Antibody Fv variants against holo-[acyl-carrier-protein] synthase

The target is holo-[acyl-carrier-protein] synthase from Streptococcus pyogenes.

Target sequence: MIVGHGIDLQEISAIEKVYQRNPRFAQKILTEQELAIFESFPYKRRLSYLAGRWSGKEAFAKAIGTGIGRLTFQDIEILNDVRGCPILTKSPFKGNSFISISHSGNYVQASVILEDKK

Starting Fv, numbered sequentially along each chain: VH: QVQLVQSGAEVKKPGASVKVSCKGSGYIFKKKHIHWVRQAPGQRLEWIGEIVPLVRAAKYNQKFKGRVTLTVDISASTAYMELSSLRSEDTAVYYCARSHITDDGFHFFDIWGQGTLVTVSS VL: DVVMTQSPLSLPVTPGEPASISCRSSQSLQMMSGKNYLNWYLQKPGQSPQLLIYGASNRASGVPDRFSGSGSGTDFTLKISRVEAEDVGVYYCMQSIDDPFTFGQGTKVEIK

In silico complex, binder last:
Amino acid sequence: MIVGHGIDLQEISAIEKVYQRNPRFAQKILTEQELAIFESFPYKRRLSYLAGRWSGKEAFAKAIGTGIGRLTFQDIEILNDVRGCPILTKSPFKGNSFISISHSGNYVQASVILEDKK
Amino acid sequence: QVQLVQSGAEVKKPGASVKVSCKGSGYIFKKKHIHWVRQAPGQRLEWIGEIVPLVRAAKYNQKFKGRVTLTVDISASTAYMELSSLRSEDTAVYYCARSHITDDGFHFFDIWGQGTLVTVSS
Amino acid sequence: DVVMTQSPLSLPVTPGEPASISCRSSQSLQMMSGKNYLNWYLQKPGQSPQLLIYGASNRASGVPDRFSGSGSGTDFTLKISRVEAEDVGVYYCMQSIDDPFTFGQGTKVEIK
Repeated sequence: MIVGHGIDLQEISAIEKVYQRNPRFAQKILTEQELAIFESFPYKRRLSYLAGRWSGKEAFAKAIGTGIGRLTFQDIEILNDVRGCPILTKSPFKGNSFISISHSGNYVQASVILEDKK
Repeated sequence: QVQLVQSGAEVKKPGASVKVSCKGSGYIFKKKHIHWVRQAPGQRLEWIGEIVPLVRAAKYNQKFKGRVTLTVDISASTAYMELSSLRSEDTAVYYCARSHITDDGFHFFDIWGQGTLVTVSS
Repeated sequence: DVVMTQSPLSLPVTPGEPASISCRSSQSLQMMSGKNYLNWYLQKPGQSPQLLIYGASNRASGVPDRFSGSGSGTDFTLKISRVEAEDVGVYYCMQSIDDPFTFGQGTKVEIK
């Protein structure tokens, strides 16, 4: 049974402003594994990745219904499966989690669906 | 002293495979990424791909259409590039390179291996 | 792919004279911060490439002051104020803004 759904839309240029103003921003949002991947990309891809992961974690917080408040961004990890699709590899939710991230121009959107296990 | 040391030159026939090694020393190997770049005679440098040792994830230039495989052995501080189905146009010097990102976000290859000549001939 | 175009491809120089190498990209390398994601490498004869300039204008550690980079957007220049014999080799520009990383054709600098 689906128990939560969250979406989040982010402007990549707004994320760039925050990142440029505070170099530690990426380290605060990204887990160690996410940060390693982030640092491998050319600049534009680094920004879209950071914005996507931020959006995904915000969408997760909306889906679980508590906001980010008690969660930290480090409690949530989004990596890719062998097909390159984003997956939640770390989260406090015990059921099934599904995530999709889409990019278009200056925007990125994430969707998270939470499902109870049988 | 930070350095990358590559395996020696290889001569291969068309259709064969080659595996080039790149051993890092003087730094924490799993915390830095290894890129592979080649240079055919008289041609520009061409990016092949990268491996992120911490997560063992590789990314490839699409021009190589699944002929290249990047792997890493963290315990040996060594990265590997395997190129299969070799053709005469794959004759090149193959470099491994370590990437660096500055505090203000610039990305470049700061340490290069000495290069490995791979010759593909009948 | 971002196409990087260098000119000239061959640059014979006299020691002590200035040299200038152009690099043009098919897409802007400048982001909203004003930063430009262009690097310059030198490959001396028989050696692997070494970094000279990053971010269009920042000299890498240990690079002499005679090397300078300038330009923005799609047009970039590497200048050597007074060429020395040790400066011979092939100079490459590289963009680090978009996938895949791409290099220019190279400019061979050699003594006349």

All structures and outcomes here are model predictions, untested at the bench.

Trial 1. VH L54→R and VL M32→R together make the Fv less likely to bind, by the model. VH L54, in CDR-H2, rests against target E32 and A36, while VL M32, in CDR-L1, lies against target S13 and E16. Arginine might seem a natural partner for those glutamates, but the model cannot place the mutant reliably, so there are no new contacts to interpret. The starting Fv remains the parent sequence.

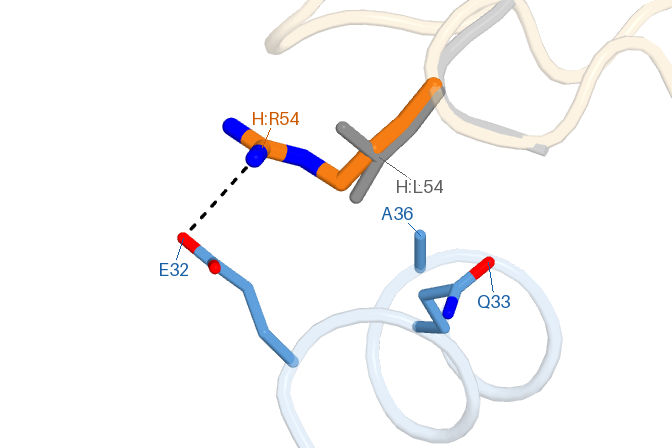
VH L54→R near target E32, Q33 and A36, with the old side chain in gray, the new one in orange and target residues in blue. Dashes in these pictures mark polar contacts in a single prediction; the text goes by what most predictions agree on, which may be fewer bonds.

Trial 2. With VL K35→Y and VL S96→Y, a weaker binder is expected. In the parent sequence, VL K35 hydrogen bonds to target Q20, and VL S96 in CDR-L3 pairs its backbone with that of target Y43. Backbone pairing needs a close approach, which a bulky ring could hinder, but the mutant has no dependable binding geometry to check this against. Both mutations are dropped.

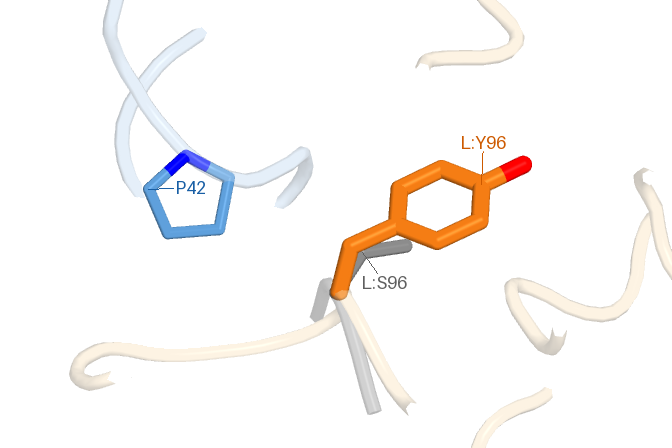
VL S96→Y beside target P42.

Trial 3. VH I101→L plus VL Y37→F gives a variant that is more likely to bind, by the model. The leucine, in CDR-H3, sits against target E39 and R46 as the isoleucine does, and the phenylalanine keeps a ring on target Y43. Elsewhere, VH K59 reaches target F41 and VL D98 meets target K44. These conservative changes may refine the fit, though neither can be credited alone. Both enter the parent sequence.

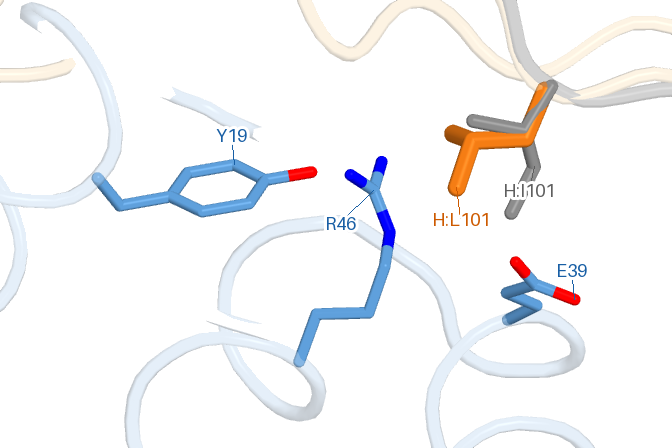
VH I101→L among target Y19, E39 and R46.

Trial 4. Combining VH L54→V with VL I97→Y leaves predicted binding about the same. The shorter valine only grazes target Q33 and A36, where leucine leans on target E32 and A36. The tyrosine keeps the backbone bond and packing with target K44 and extends both to target Y43, while VL M32 loses touch with target S13 and E16. Gains and losses may cancel, and the parent sequence stands.

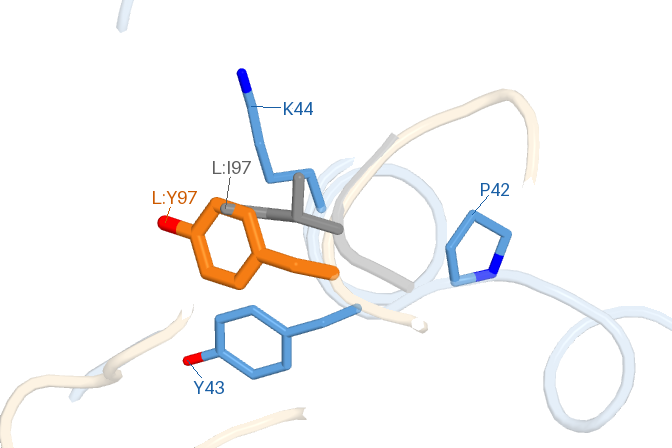
VL I97→Y alongside target P42, Y43 and K44.

Trial 5. VL M31→L, on its own, is expected to give a slightly weaker binder. Methionine touches target E16, Y43 and K44, whereas leucine keeps Y43 and K44 but misses E16. VL D98 also trades its packing on target K44 for a salt bridge. These small shifts do not clearly explain the dip, and the leucine is not kept.

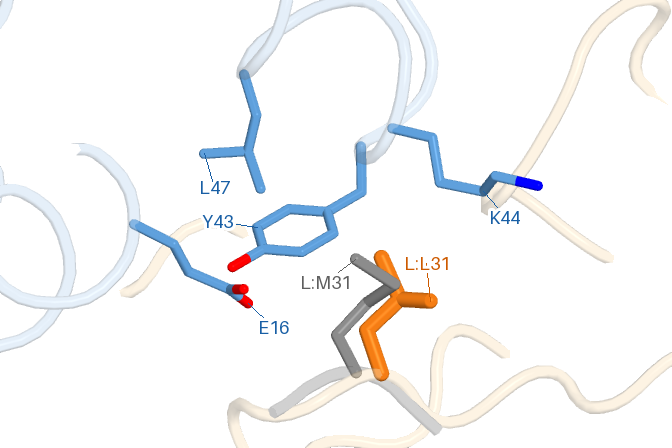
VL M31→L with target E16, Y43, K44 and L47.

Trial 6. VL M31→D and VL M32→I yield an Fv that is about as likely to bind as the parent sequence, by the model. The aspartate stays on target Y43 and hydrogen bonds to target Q20, but gives up E16 and K44. The isoleucine covers target E16, K17 and Q20 in place of S13 and E16. Meanwhile VL S33 and VL K35 let go of target Q20, so the loop seems mostly to redistribute its contacts. Neither mutation is retained.

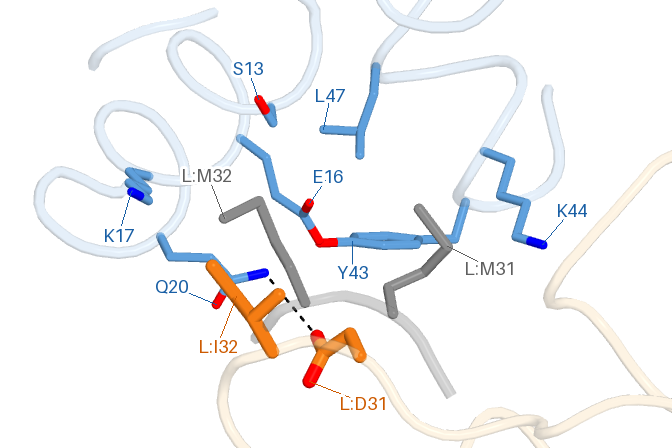
VL M31→D and VL M32→I facing target S13, E16, K17, Q20, Y43 and K44.

Trial 7. The variant carrying VL M32→S and VL F37→Y is expected to be a stronger binder. Serine gives up methionine's packing on target S13 and only brushes target E16. The restored tyrosine still lies on target Y43 and now hydrogen bonds to target Q20. That bond could help, as could replacing a long, flexible side chain with a small polar one beside a polar helix, but the trial cannot separate the two. Both are carried forward.

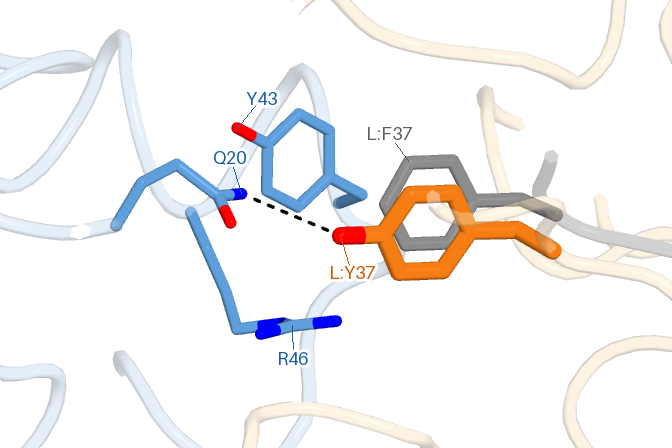
VL F37→Y next to target Q20, Y43 and R46.

Trial 8. VH V52→N with VL D98→L makes the Fv far less likely to bind, by the model. VH V52 sits on a hydrophobic patch formed by target A36 and I37, and VL D98 lies against target K44. No trustworthy pose emerges for the mutant. A polar amide on that patch and the loss of an acid beside a lysine are both plausible costs. The parent sequence is unchanged.

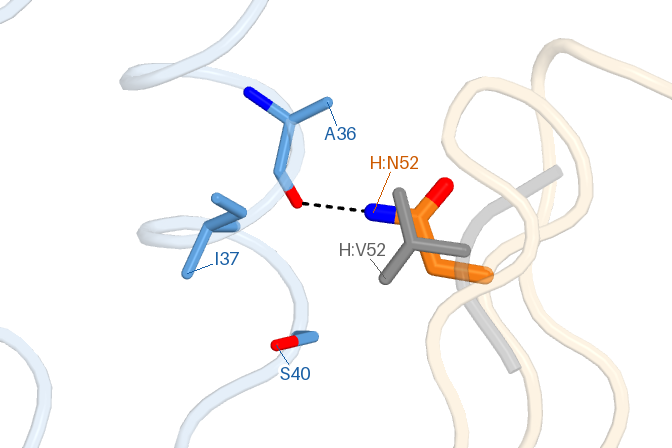
VH V52→N by target A36, I37 and S40.

Trial 9. After VH V55→D and VH A57→N, both in CDR-H2, the expectation is a far weaker binder. VH V55 rests on target Q33 and I37, while VH A57 has no lasting contact. The mutant's placement is too uncertain to read. Burying a carboxylate against isoleucine would carry a desolvation penalty, which makes the aspartate a suspect, although it is not tested alone. Both are discarded.

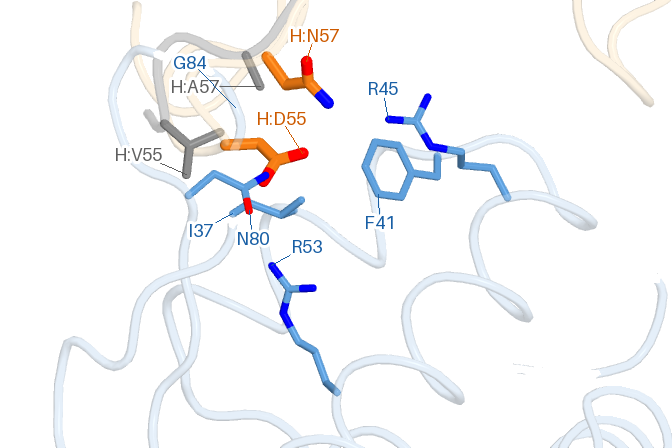
VH V55→D and VH A57→N, with the old binder overlaid on the new pose, near target I37, F41, R45, R53, N80 and G84.

Trial 10. VH D103→F and VL D99→S leave the Fv much less likely to bind, by the model. VH D103 only skims target P23, but VL D99 sits against target P42 and forms a salt bridge with target R45. Serine cannot supply that charge, which may account for the drop. With no reliable mutant structure, harm from the phenylalanine remains possible too. Neither mutation stays.

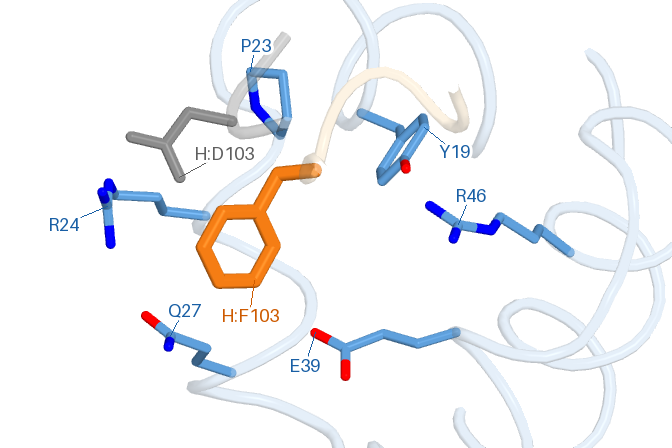
VH D103→F amid target Y19, P23, R24, Q27, E39 and R46.

Trial 11. Pairing VH D103→E with VH D104→I is expected to produce a weaker binder. Both CDR-H3 aspartates lie at the fringe of target P23; the glutamate remains there, and the isoleucine finds no stable partner. Farther off, VL S33 and VL Y37 lose their hydrogen bonds to target Q20, while VH K59 and VH H107 gain contacts around target S40 and F41. These mixed changes offer no clear cause, and the parent sequence keeps its aspartates.

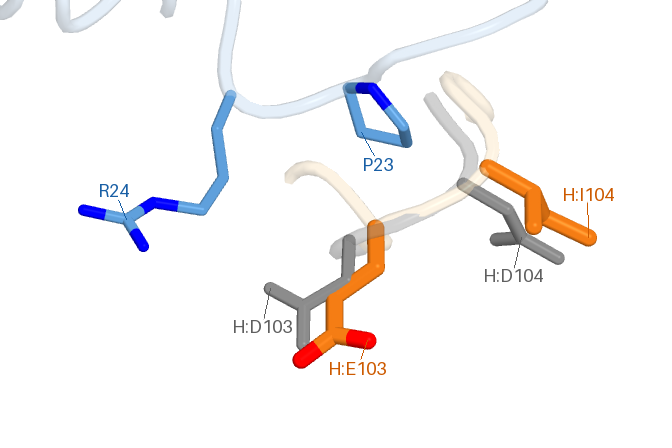
VH D103→E and VH D104→I near target P23 and R24.

Trial 12. VH A57→Q makes no appreciable difference to how likely the Fv is to bind, by the model. Glutamine reaches target I37, which alanine does not steadily touch in the parent sequence, and VL M31 picks up target K44. The bonds from VL S33 and VL Y37 to target Q20 disappear again, suggesting that their loss alone does not explain trial 11. The alanine stays.

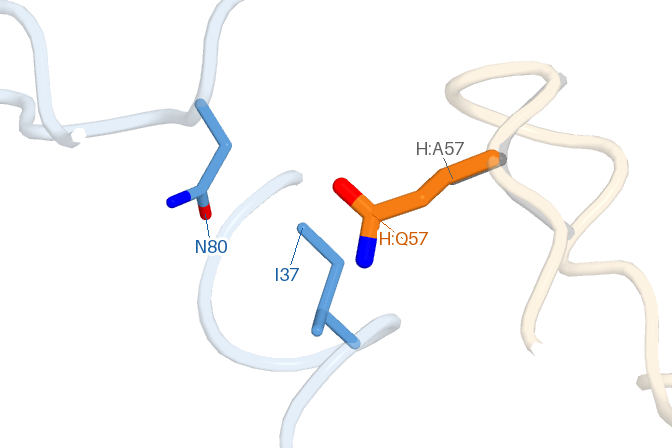
VH A57→Q with target I37 and N80.

Trial 13. With VL M31→W, the Fv is expected to be neither a stronger nor a weaker binder. Tryptophan keeps methionine's contact with target Y43, adds target K44 and hydrogen bonds to target E16. VH D103 gains a salt bridge to target R24, but VL S33 and VL Y37 again lose their bonds to target Q20. The site appears to accept a large ring without rewarding it, and the mutation is set aside.

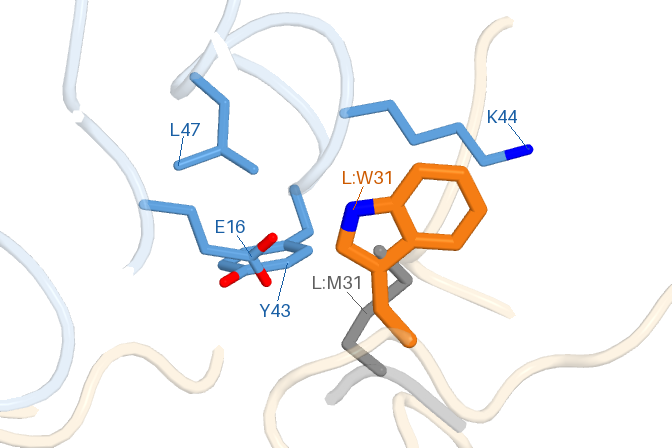
VL M31→W among target E16, Y43, K44 and L47.

Trial 14. VH H33→T, in CDR-H1, makes the Fv far more likely to bind, by the model. Histidine hydrogen bonds to the backbone of target A36 and presses on target A36, E39 and S40, whereas threonine touches only S40. The gain belongs to this single mutation, yet the contacts alone do not explain it. Perhaps the imidazole crowds the helix or is costly to bury, and a compact side chain lets the surfaces settle together. Threonine joins the parent sequence.

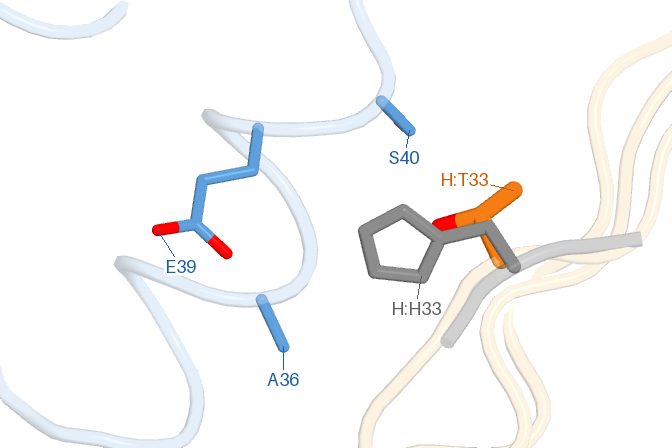
VH H33→T opposite target A36, E39 and S40.

Trial 15. VH D103→K together with VL F101→W is expected to give a weaker binder. Lysine, like aspartate, hardly reaches target P23. Tryptophan keeps phenylalanine's contact with target P42 and spreads onto target F41. Around it, VH H107 moves its hydrogen bond from the backbone of target S40 to that of F41, VH E50 loses packing on target S40, and VH V52 leaves target I37. The larger ring may nudge VH out of position, though the charge reversal could also matter. Both are dropped.

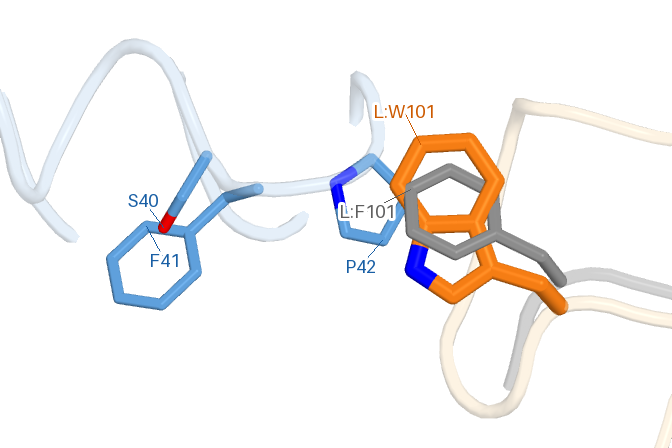
VL F101→W beside target S40, F41 and P42.

Trial 16. For VH H107→L plus VL Y37→F, the model finds binding about as likely as before. Leucine stays against target S40 but cannot make histidine's hydrogen bond to its backbone. Phenylalanine covers target Y43 just like the tyrosine, which has no bond to target Q20 in the current parent sequence. Added packing elsewhere, on target F41, K44 and Q20, may offset the lost bond. The pair is not adopted.

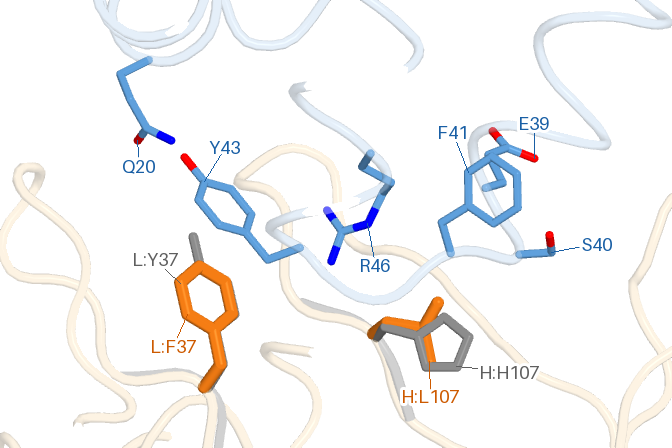
VH H107→L and VL Y37→F with target Q20, E39, S40, F41, Y43 and R46.

Trial 17. An Fv with VL M31→S and VL Y37→F is expected to be a slightly stronger binder. Both positions remain on target Y43 with smaller side chains. Nearby, VL S32 gains a hydrogen bond to target Q20 and VL I97 closes onto target Y43. Trimming CDR-L1 may let these neighbors approach more closely, although neither mutation is isolated here. Both pass into the parent sequence.

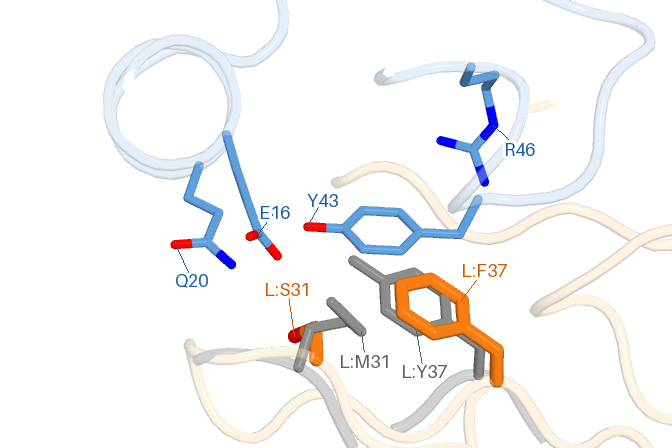
VL M31→S and VL Y37→F around target E16, Q20, Y43 and R46.

Trial 18. VH V52→Y and VL F37→I make binding far less likely, by the model. Tyrosine touches target A36 and I37 as valine does, but VH L54 comes away from target E32 and A36, and VH V55 from target Q33, as though the ring props CDR-H2 off the helix. The isoleucine also fails to hold phenylalanine's contact with target Y43. Either loss could be costly, and neither mutation is kept.

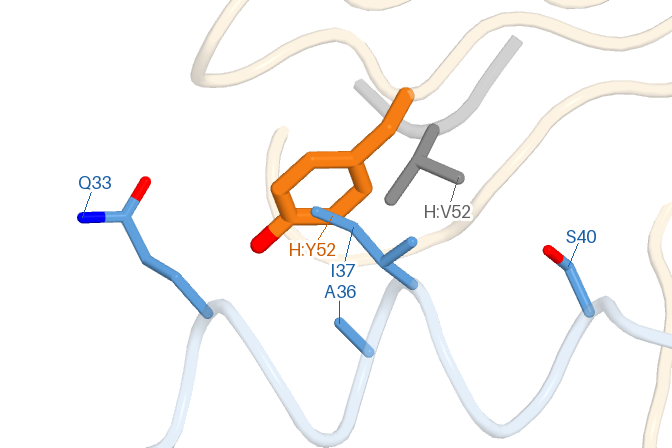
VH V52→Y against target Q33, A36, I37 and S40.

The best design overall comes from trial 17. It differs from the start by VH H33→T, VH I101→L, VL M31→S, VL M32→S and VL Y37→F. Its interface is modelled with confidence, and it is expected to be a far stronger binder than the starting Fv.

Final sequence: VH: QVQLVQSGAEVKKPGASVKVSCKGSGYIFKKKTIHWVRQAPGQRLEWIGEIVPLVRAAKYNQKFKGRVTLTVDISASTAYMELSSLRSEDTAVYYCARSHLTDDGFHFFDIWGQGTLVTVSS VL: DVVMTQSPLSLPVTPGEPASISCRSSQSLQSSSGKNFLNWYLQKPGQSPQLLIYGASNRASGVPDRFSGSGSGTDFTLKISRVEAEDVGVYYCMQSIDDPFTFGQGTKVEIK

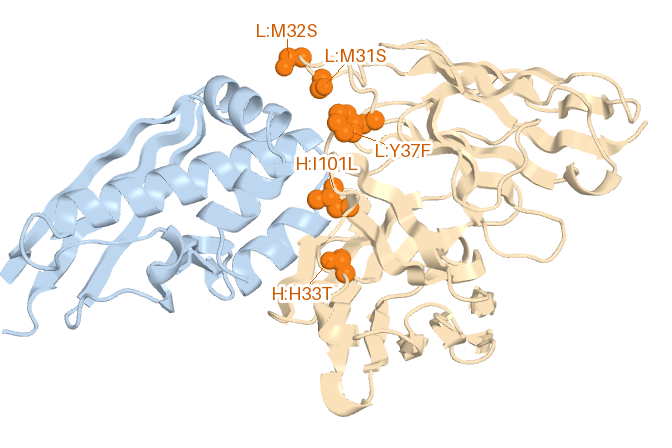
The whole final complex, with the target in pale blue, the Fv in pale orange and side chains that differ from the start as orange spheres.

On the target helix running from E32 to S40, the predictions favor compact side chains. Threonine at VH 33 is the clearest single gain. Aliphatic VH V52, L54 and V55 cover the patch around target A36 and I37, and VH L101 lies on target E39 and R46. VH E50 and H107 hydrogen bond to target S40, though the histidine appears replaceable, and the backbone of VH G105 holds target R46.

Along target P42 to R45, the predictions favor close backbone pairing through VL S96 and I97, phenylalanine at VL 101 on target P42, and an acid at VL 99 opposite target R45. Target Y43 appears best served by an aromatic ring at VL 37, either phenylalanine or tyrosine. VL 31 tolerates varied side chains, while serines at VL 32 and 33 suit the polar surface at target E16 and Q20.

The changes to avoid, by the model, are bulky or polar replacements for VH V52, L54 and V55, removal of the acids at VL 98 and 99, loss of the ring at VL 37, and larger side chains at VL 96 or 101. Each of those warnings comes from paired mutations, so individual blame is uncertain. Extra contacts are also a poor guide on this target: several mutations add them with no predicted benefit, while the largest predicted gain comes from a side chain that touches less.